# Designing a minibinder for a Nitrosopumilus output domain

The target is a Nitrosopumilus output domain-containing protein.

Target sequence: MTCLIERSMNEARKALVVLAIEKTLLEVGKATYDEVLGKLYEDYGCYLADCYEKPEYLAHVLEELYGPNHVIIIESIKKYLAETGAQEDISQFIIKISE

Starting binder: QSEEEKEALKEILALVAIALEVLEKGGSNETLESVYNAIKAFKEAMDDSEYREALDELAKLLKLLRDNPGERYEEIVDKFAKAAKRLRELQ

In silico complex, binder last:
Amino acid sequence: MTCLIERSMNEARKALVVLAIEKTLLEVGKATYDEVLGKLYEDYGCYLADCYEKPEYLAHVLEELYGPNHVIIIESIKKYLAETGAQEDISQFIIKISE
Amino acid sequence: QSEEEKEALKEILALVAIALEVLEKGGSNETLESVYNAIKAFKEAMDDSEYREALDELAKLLKLLRDNPGERYEEIVDKFAKAAKRLRELQ
């Protein structure tokens, strides 16, 4: 495997995860989207792109904002990623965000 | 190699399709940058000039979206959708 192809696939996987999070939150609603982004920044000084490498930040924010019902949002993200066919390649993200 | 390129192409096509859905709803600049980086990386990995040109067009349109959040946003998203279709048709 060439260095360039492996790098391109790694960048694509990160972008897919970030897009799936953003798409899911926007589908719930703009208010939800703004609230989650604001809380991520307030609590961790971070943005959605950081959630690929730190999925626990997103999970904590979602749980804090929505309690046990946050699992519905996490499952929606996971379902969307499974539909893209990339789930095996991003397995560490899937595991971490489910904890 | 051919399997690697096929897998990478599959991932970038999925990425572009999802990106379009998010852009139609007003995606963030941070998300645009992530997609841009992935497309640029894939363009650098491709030898085929038609794929490289299509990917280059998509990357340029993402930069325009970042720079034009106002009146031209929807126009540029439409151009992105057409460029995404051209990329899919190269298969």

Every structure here is computed, and every verdict on binding is inferred from those models without measurement.

## The rim of the interface

Is the effect of E4F+E30D+E44K on affinity positive, negative or null? Negative, by prediction. The binder's Phe4 lies against the target's Thr2, Ile5, Glu6 and Met9, but gives up the hydrogen bond Glu4 made to the backbone of target Met1. Binder Asp30 reaches target Tyr47 and Ala49, while Lys44 stays peripheral. No single replacement can be blamed, and the starting design remains the running best.

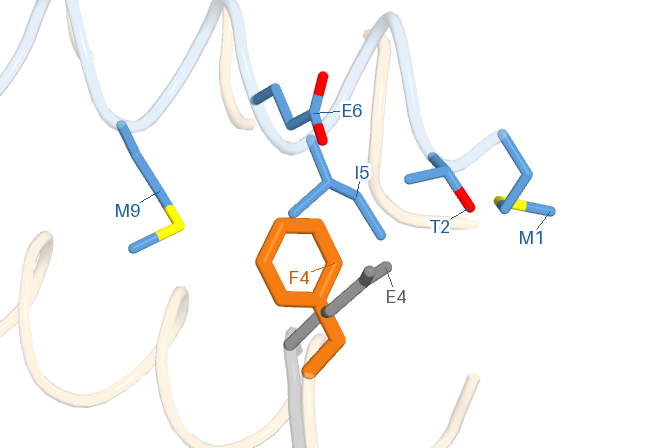
E4F near target Met1, Ile5 and Met9, with the old side chain gray, the new one orange and target residues blue. Dashes in these pictures mark polar contacts in a single prediction; the text counts only contacts that most of the models share.

Is K6R+E11F+D47K an upgrade? No, more of a sidegrade in the model. The binder's Glu11 sits near the like-charged target Asp89. Phe11 removes that pairing and contacts target Met9, Ala12, Arg13, Leu16, Ala86 and Asp89, while binder positions 6 and 47 stay off the interface. The contacts do not explain the lack of gain, and the variant is set aside.

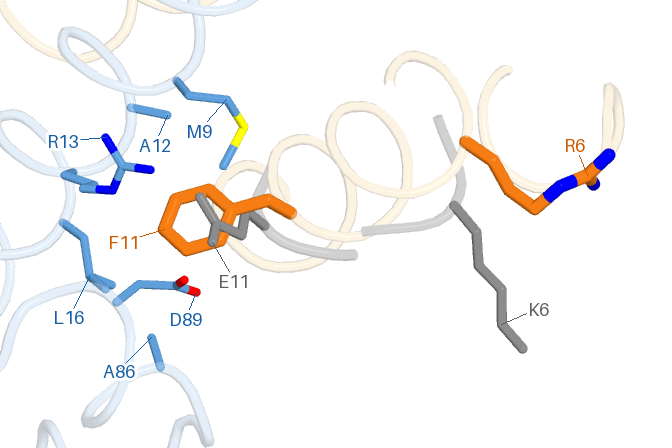
E11F and K6R, with target Met9, Ala12, Arg13, Leu16 and Asp89.

How does E21Q affect the thermodynamic favourability of binding? It is predicted to be essentially unaffected. The binder's Glu21 forms a salt bridge with target Lys23 and a hydrogen bond with target Tyr80, whereas Gln21 only grazes both. These links seem to be worth little, perhaps because water competes for them. Glu21 stays.

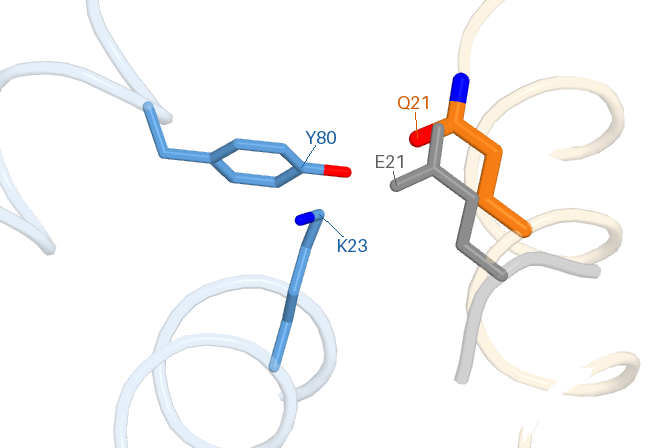
E21Q beside target Lys23 and Tyr80.

## The helical faces and their flanks

Which bin does L15I+E30M+A38D fall into: stronger binder, weaker binder or no change? A much weaker binder, computationally, and the complex can no longer be placed reliably. Beforehand, binder Leu15 rests on target Ala12, Ala15, Leu16 and Leu19, and binder Ala38 on target Glu11. An aspartate there could repel that glutamate, though the other replacements may contribute. None is kept.

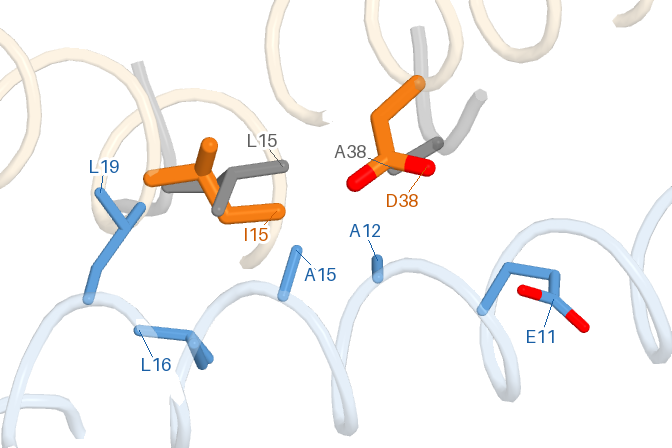
L15I and A38D, with target Glu11, Ala12, Ala15, Leu16 and Leu19.

Hypothetically, would E11L+A45V leave this design worse at binding the target, or better? Better, the model says. Binder Leu11 puts a hydrophobic side chain against target Met9, Ala12 and Asp89, ending the like-charge pairing. Binder Val45 offers more nonpolar surface than alanine to target Leu4 and Ile5. The phenylalanine variant also removed the charge without gaining, so leucine's shape or the valine may be what matters. This becomes the running best.

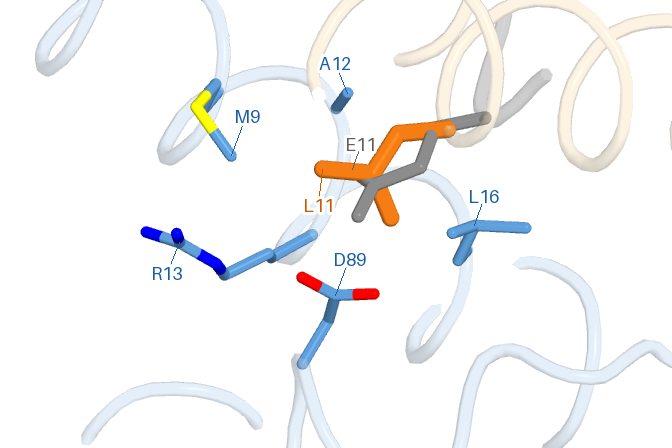
E11L among target Met9, Ala12, Arg13, Leu16 and Asp89.

What sign does the effect of E30R on affinity take? A negative one, as computed. In the running best, binder Glu30 hydrogen-bonds to the backbone of target Leu48 and Ala49. Arg30 merely leans on target Tyr47. A carboxylate can accept bonds from backbone NH groups and arginine's side chain cannot, which probably accounts for the loss. Glu30 stays.

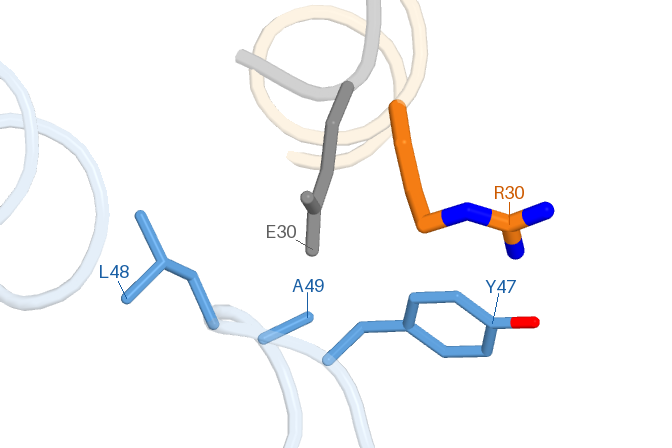
E30R beside target Tyr47, Leu48 and Ala49.

Does L15Y+F42L count as an upgrade? No, it is a large predicted downgrade. Binder Tyr15 meets the same target Ala15, Leu16 and Leu19 as leucine did, and binder Leu42 touches target Ala12 but loses a backbone hydrogen bond to target Ser8. Farther off, the binder's Ser28 lets go of target Glu22, and its Glu30 loses the bond to target Leu48. The bulky ring may be shifting the helices, and the variant is dropped.

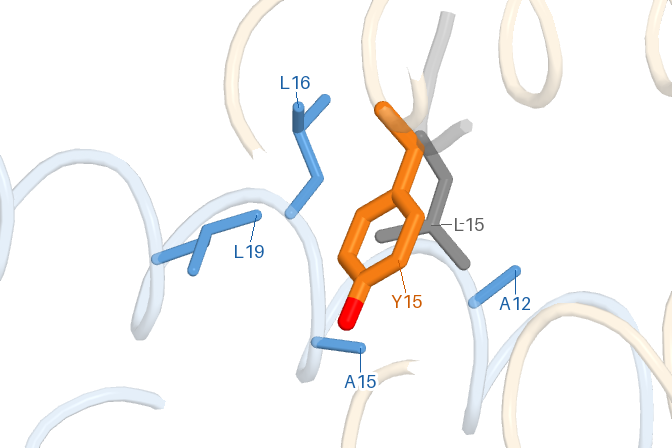
L15Y against target Ala12, Ala15, Leu16 and Leu19.

What does A19S+V45P do to the favourability of binding? It falls sharply in the prediction. Binder Ser19 brushes target Leu19 as alanine did, and binder Pro45 still meets target Leu4 and Ile5. The contacts change little, but proline disrupts helices and serine brings a hydroxyl to a greasy spot, so either could be costly. Neither is retained.

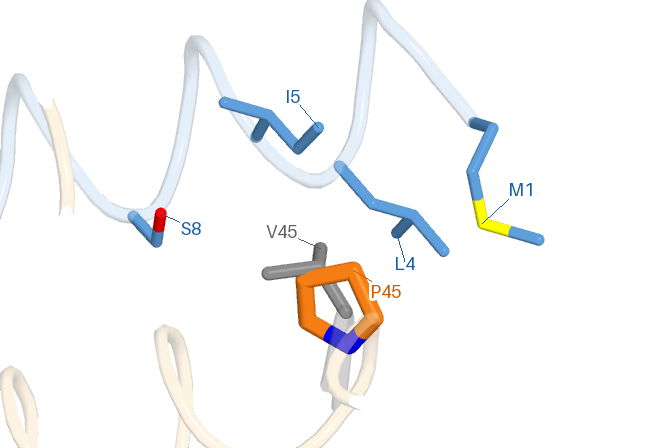
V45P near target Met1, Leu4, Ile5 and Ser8.

Is A8F+V22M a stronger binder, a weaker one or unchanged? Weaker, according to the model. Binder Phe8 adds target Ser8 and Ala12 to its Met9 contact, and binder Met22 keeps valine's partners, target Leu19, Glu22 and Lys23. However, the binder's Ser28 and Glu30 each lose a hydrogen bond, suggesting that the extra bulk disturbs the fit. The running best stands.

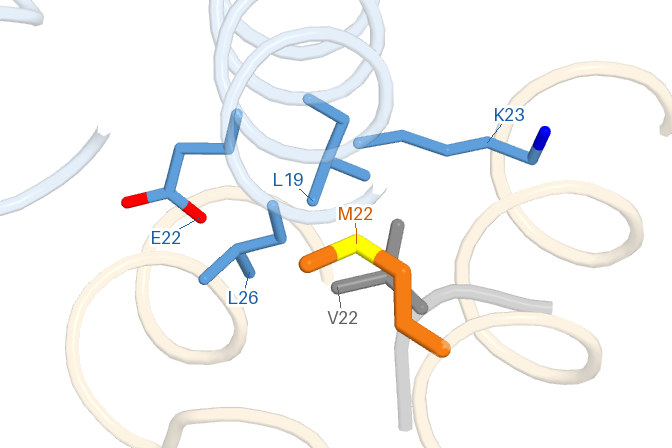
V22M with target Leu19, Glu22, Lys23 and Leu26.

With K25S+S34R+V35A, would the binder hold the target more tightly or less? It is expected to hold less tightly. Binder Ser25 forfeits lysine's salt bridge with target Glu27. Binder Arg34 extends from target Ala15 to Val18, while binder Ala35 hardly reaches the target Leu19 that valine covered. Thinner packing there is one plausible cause, and the variant is discarded.

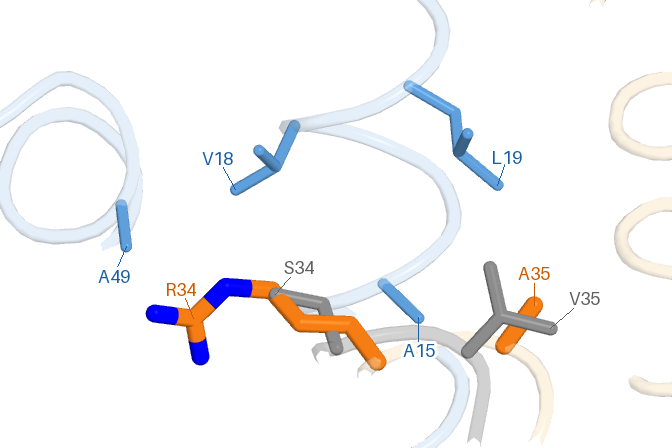
S34R and V35A, with target Ala15, Val18, Leu19 and Ala49.

Is E5D+I12S positive, negative or null for affinity? Strongly negative, as modelled. Binder Glu5 rests on target Ile5 and binder Ile12 skims target Ala12, but neither replacement holds a contact. Such modest losses hardly explain the drop. Aspartate and serine are poorer helix formers, and Ile12 may support the binder's own core. Both originals stay.

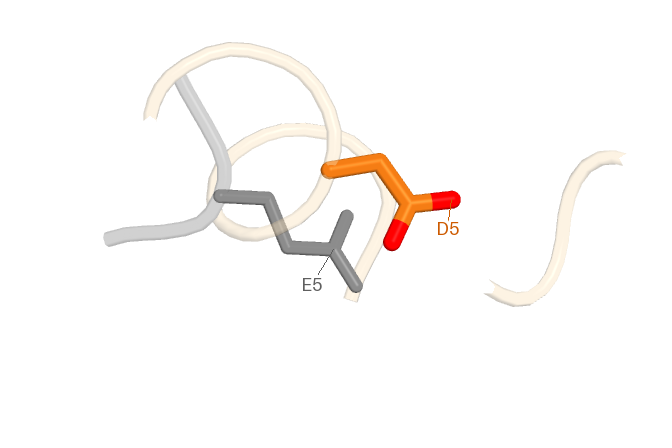
E5D, with the old binder laid onto the new pose and no target residue close enough to draw.

## Around the target's Ala12 and Leu19

Is L15W+G27N an upgrade? No, the prediction is a steep downgrade. Binder Trp15 keeps target Ala15, Leu16 and Leu19, and binder Asn27 has no lasting partner. Meanwhile the binder's Ile18 and Glu21 both lose target Tyr80. As with tyrosine, a large ring seems to crowd this site, though losing the loop glycine could also matter. The variant is not carried forward.

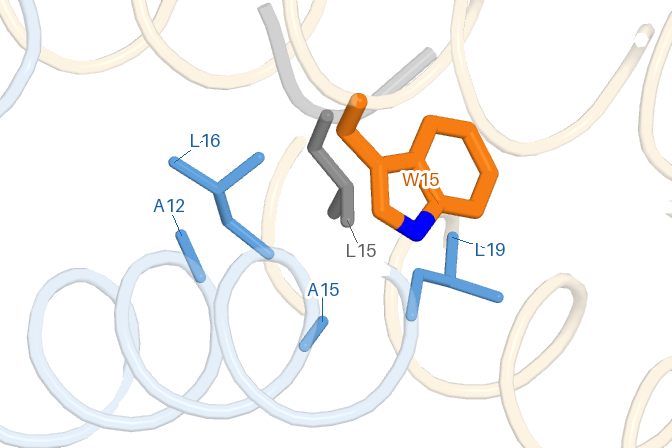
L15W against target Ala12, Ala15, Leu16 and Leu19.

How does the favourability of binding respond to A38K? It goes far down in the model. Binder Lys38 touches target Glu11, as alanine did, but forms no salt bridge. The binder's Ser28 and Glu30 lose hydrogen bonds to target Glu22 and Leu48. Since the aspartate variant also fared badly, limited room is a likelier explanation than the sign of the charge. Ala38 stays.

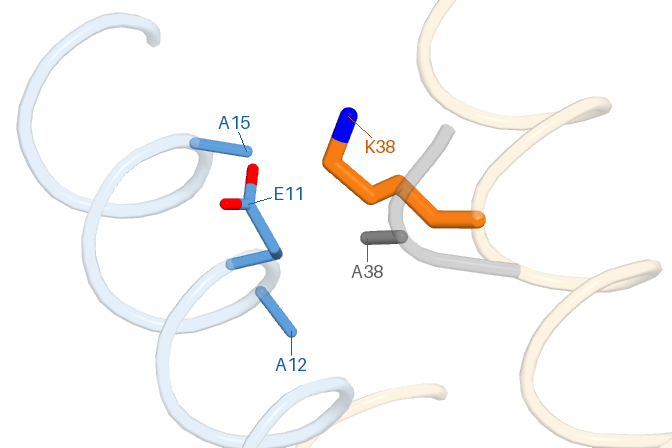
A38K beside target Glu11, Ala12 and Ala15.

Where does E21Q+V45F belong: stronger, weaker or no change? Among the much weaker binders, by prediction. Binder Gln21 loses the hydrogen bond to target Tyr80, and binder Phe45 keeps target Ile5 but not Leu4. E21Q alone was neutral in the starting design, so suspicion falls on a ring too large for position 45. The running best is unchanged.

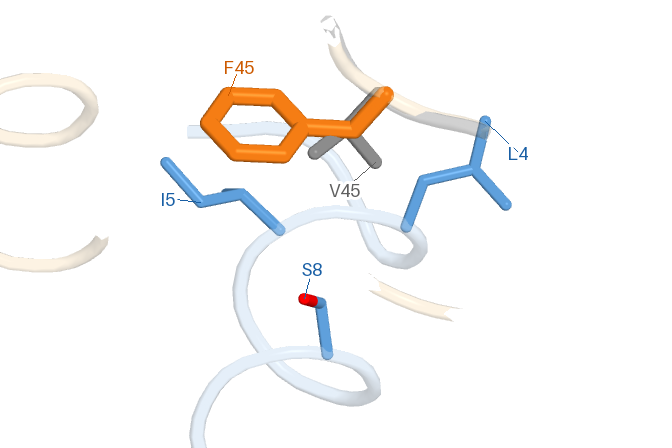
V45F near target Leu4, Ile5 and Ser8.

Would F42V leave the binder worse or better at binding? Worse, in the computed complex. Binder Val42 only brushes target Ala12, and the backbone hydrogen bond to target Ser8 passes to binder Ala41. Binder Thr31 and Ser34 slip off target Leu19 and Ala15. Valine's branching close to the backbone may unsettle the second helix, so Phe42 remains.

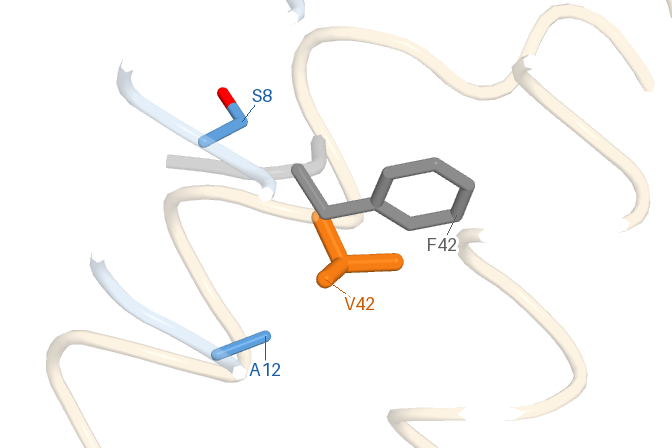
F42V with target Ser8 and Ala12.

Is the effect of V35M+A38N on affinity positive, negative or null? The predicted effect is negative. Binder Met35 makes looser contact with target Leu19 than valine did. Binder Asn38 gains a hydrogen bond to the backbone of target Ala12, but binder Ser28 loses its backbone bond to target Glu22. This again fits a cramped position 38, although methionine may share the blame. Neither is adopted.

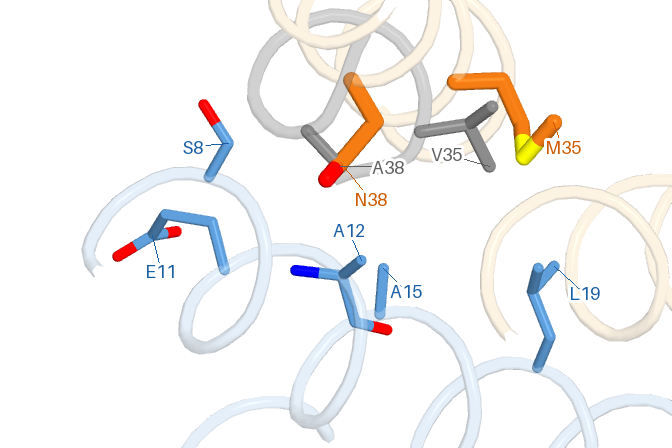
A38N and V35M, with target Glu11, Ala12, Ala15 and Leu19.

Is T31A an upgrade? Yes, a predicted upgrade. Binder Thr31 presses on target Leu19 and Glu22 and hydrogen-bonds to the latter, whereas Ala31 only skims them and Val18. Binder Lys25 also loses its salt bridge to target Glu27. The contacts do not explain the gain, though alanine's preference for helices or its smaller size might. This variant is the new running best.

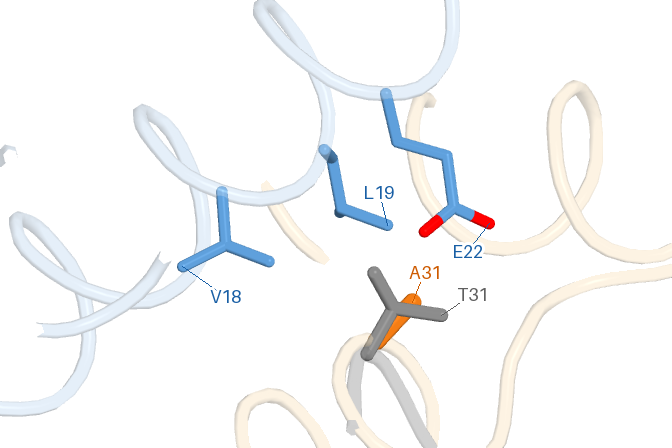
T31A beside target Val18, Leu19 and Glu22.

How is the favourability of binding affected by A14I+E21K+F42A? It goes up in the model. Binder Ile14 settles on target Thr84 and Ala86, where alanine only grazed Leu16 and Thr84. Binder Lys21 gives up the bond to target Tyr80, and binder Ala42 brushes target Ser8 as phenylalanine did. The added packing at 14 is a plausible source of the gain but is not isolated. All three replacements are kept.

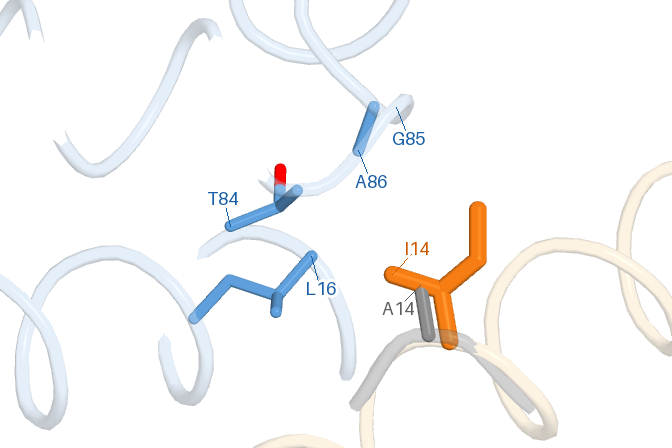
A14I with target Leu16, Thr84, Gly85 and Ala86.

## The whole interface

The best design overall carries E11L+A14I+E21K+T31A+F42A+A45V. It is predicted to bind far better than the start, with a confidently modelled interface.

Final binder: QSEEEKEALKLILILVAIALKVLEKGGSNEALESVYNAIKAAKEVMDDSEYREALDELAKLLKLLRDNPGERYEEIVDKFAKAAKRLRELQ

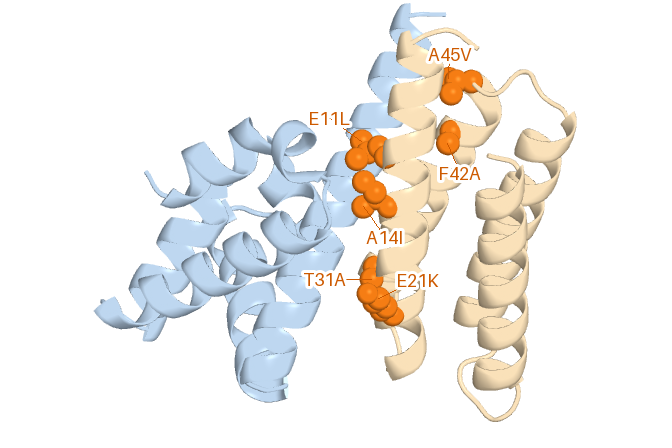
The final complex, with the target pale blue, the binder pale orange and side chains that differ from the start as orange spheres.

The predictions favor medium-sized aliphatic side chains along the binder's first helix. Leu11 and Leu15 cover the target from Met9 to Leu16, Ile14 and Ile18 reach target Thr84 and its neighbours, and Val22 meets target Leu19. On the second helix they favor compact residues: alanine at 31 and 38, Val35 on target Leu19, and Val45 on target Leu4 and Ile5.

The polar contacts worth preserving appear to be binder Ser28 with target Glu22, and binder Glu30 with the backbone of target Leu48 and Ala49. Those of binder positions 21 and 31 look dispensable.

The models argue against arginine at binder position 30, anything larger than alanine at 38, and valine at 42. Less certainly, since these came with other replacements, they disfavor aromatic rings at 15 or 45 and helix-weakening residues such as proline.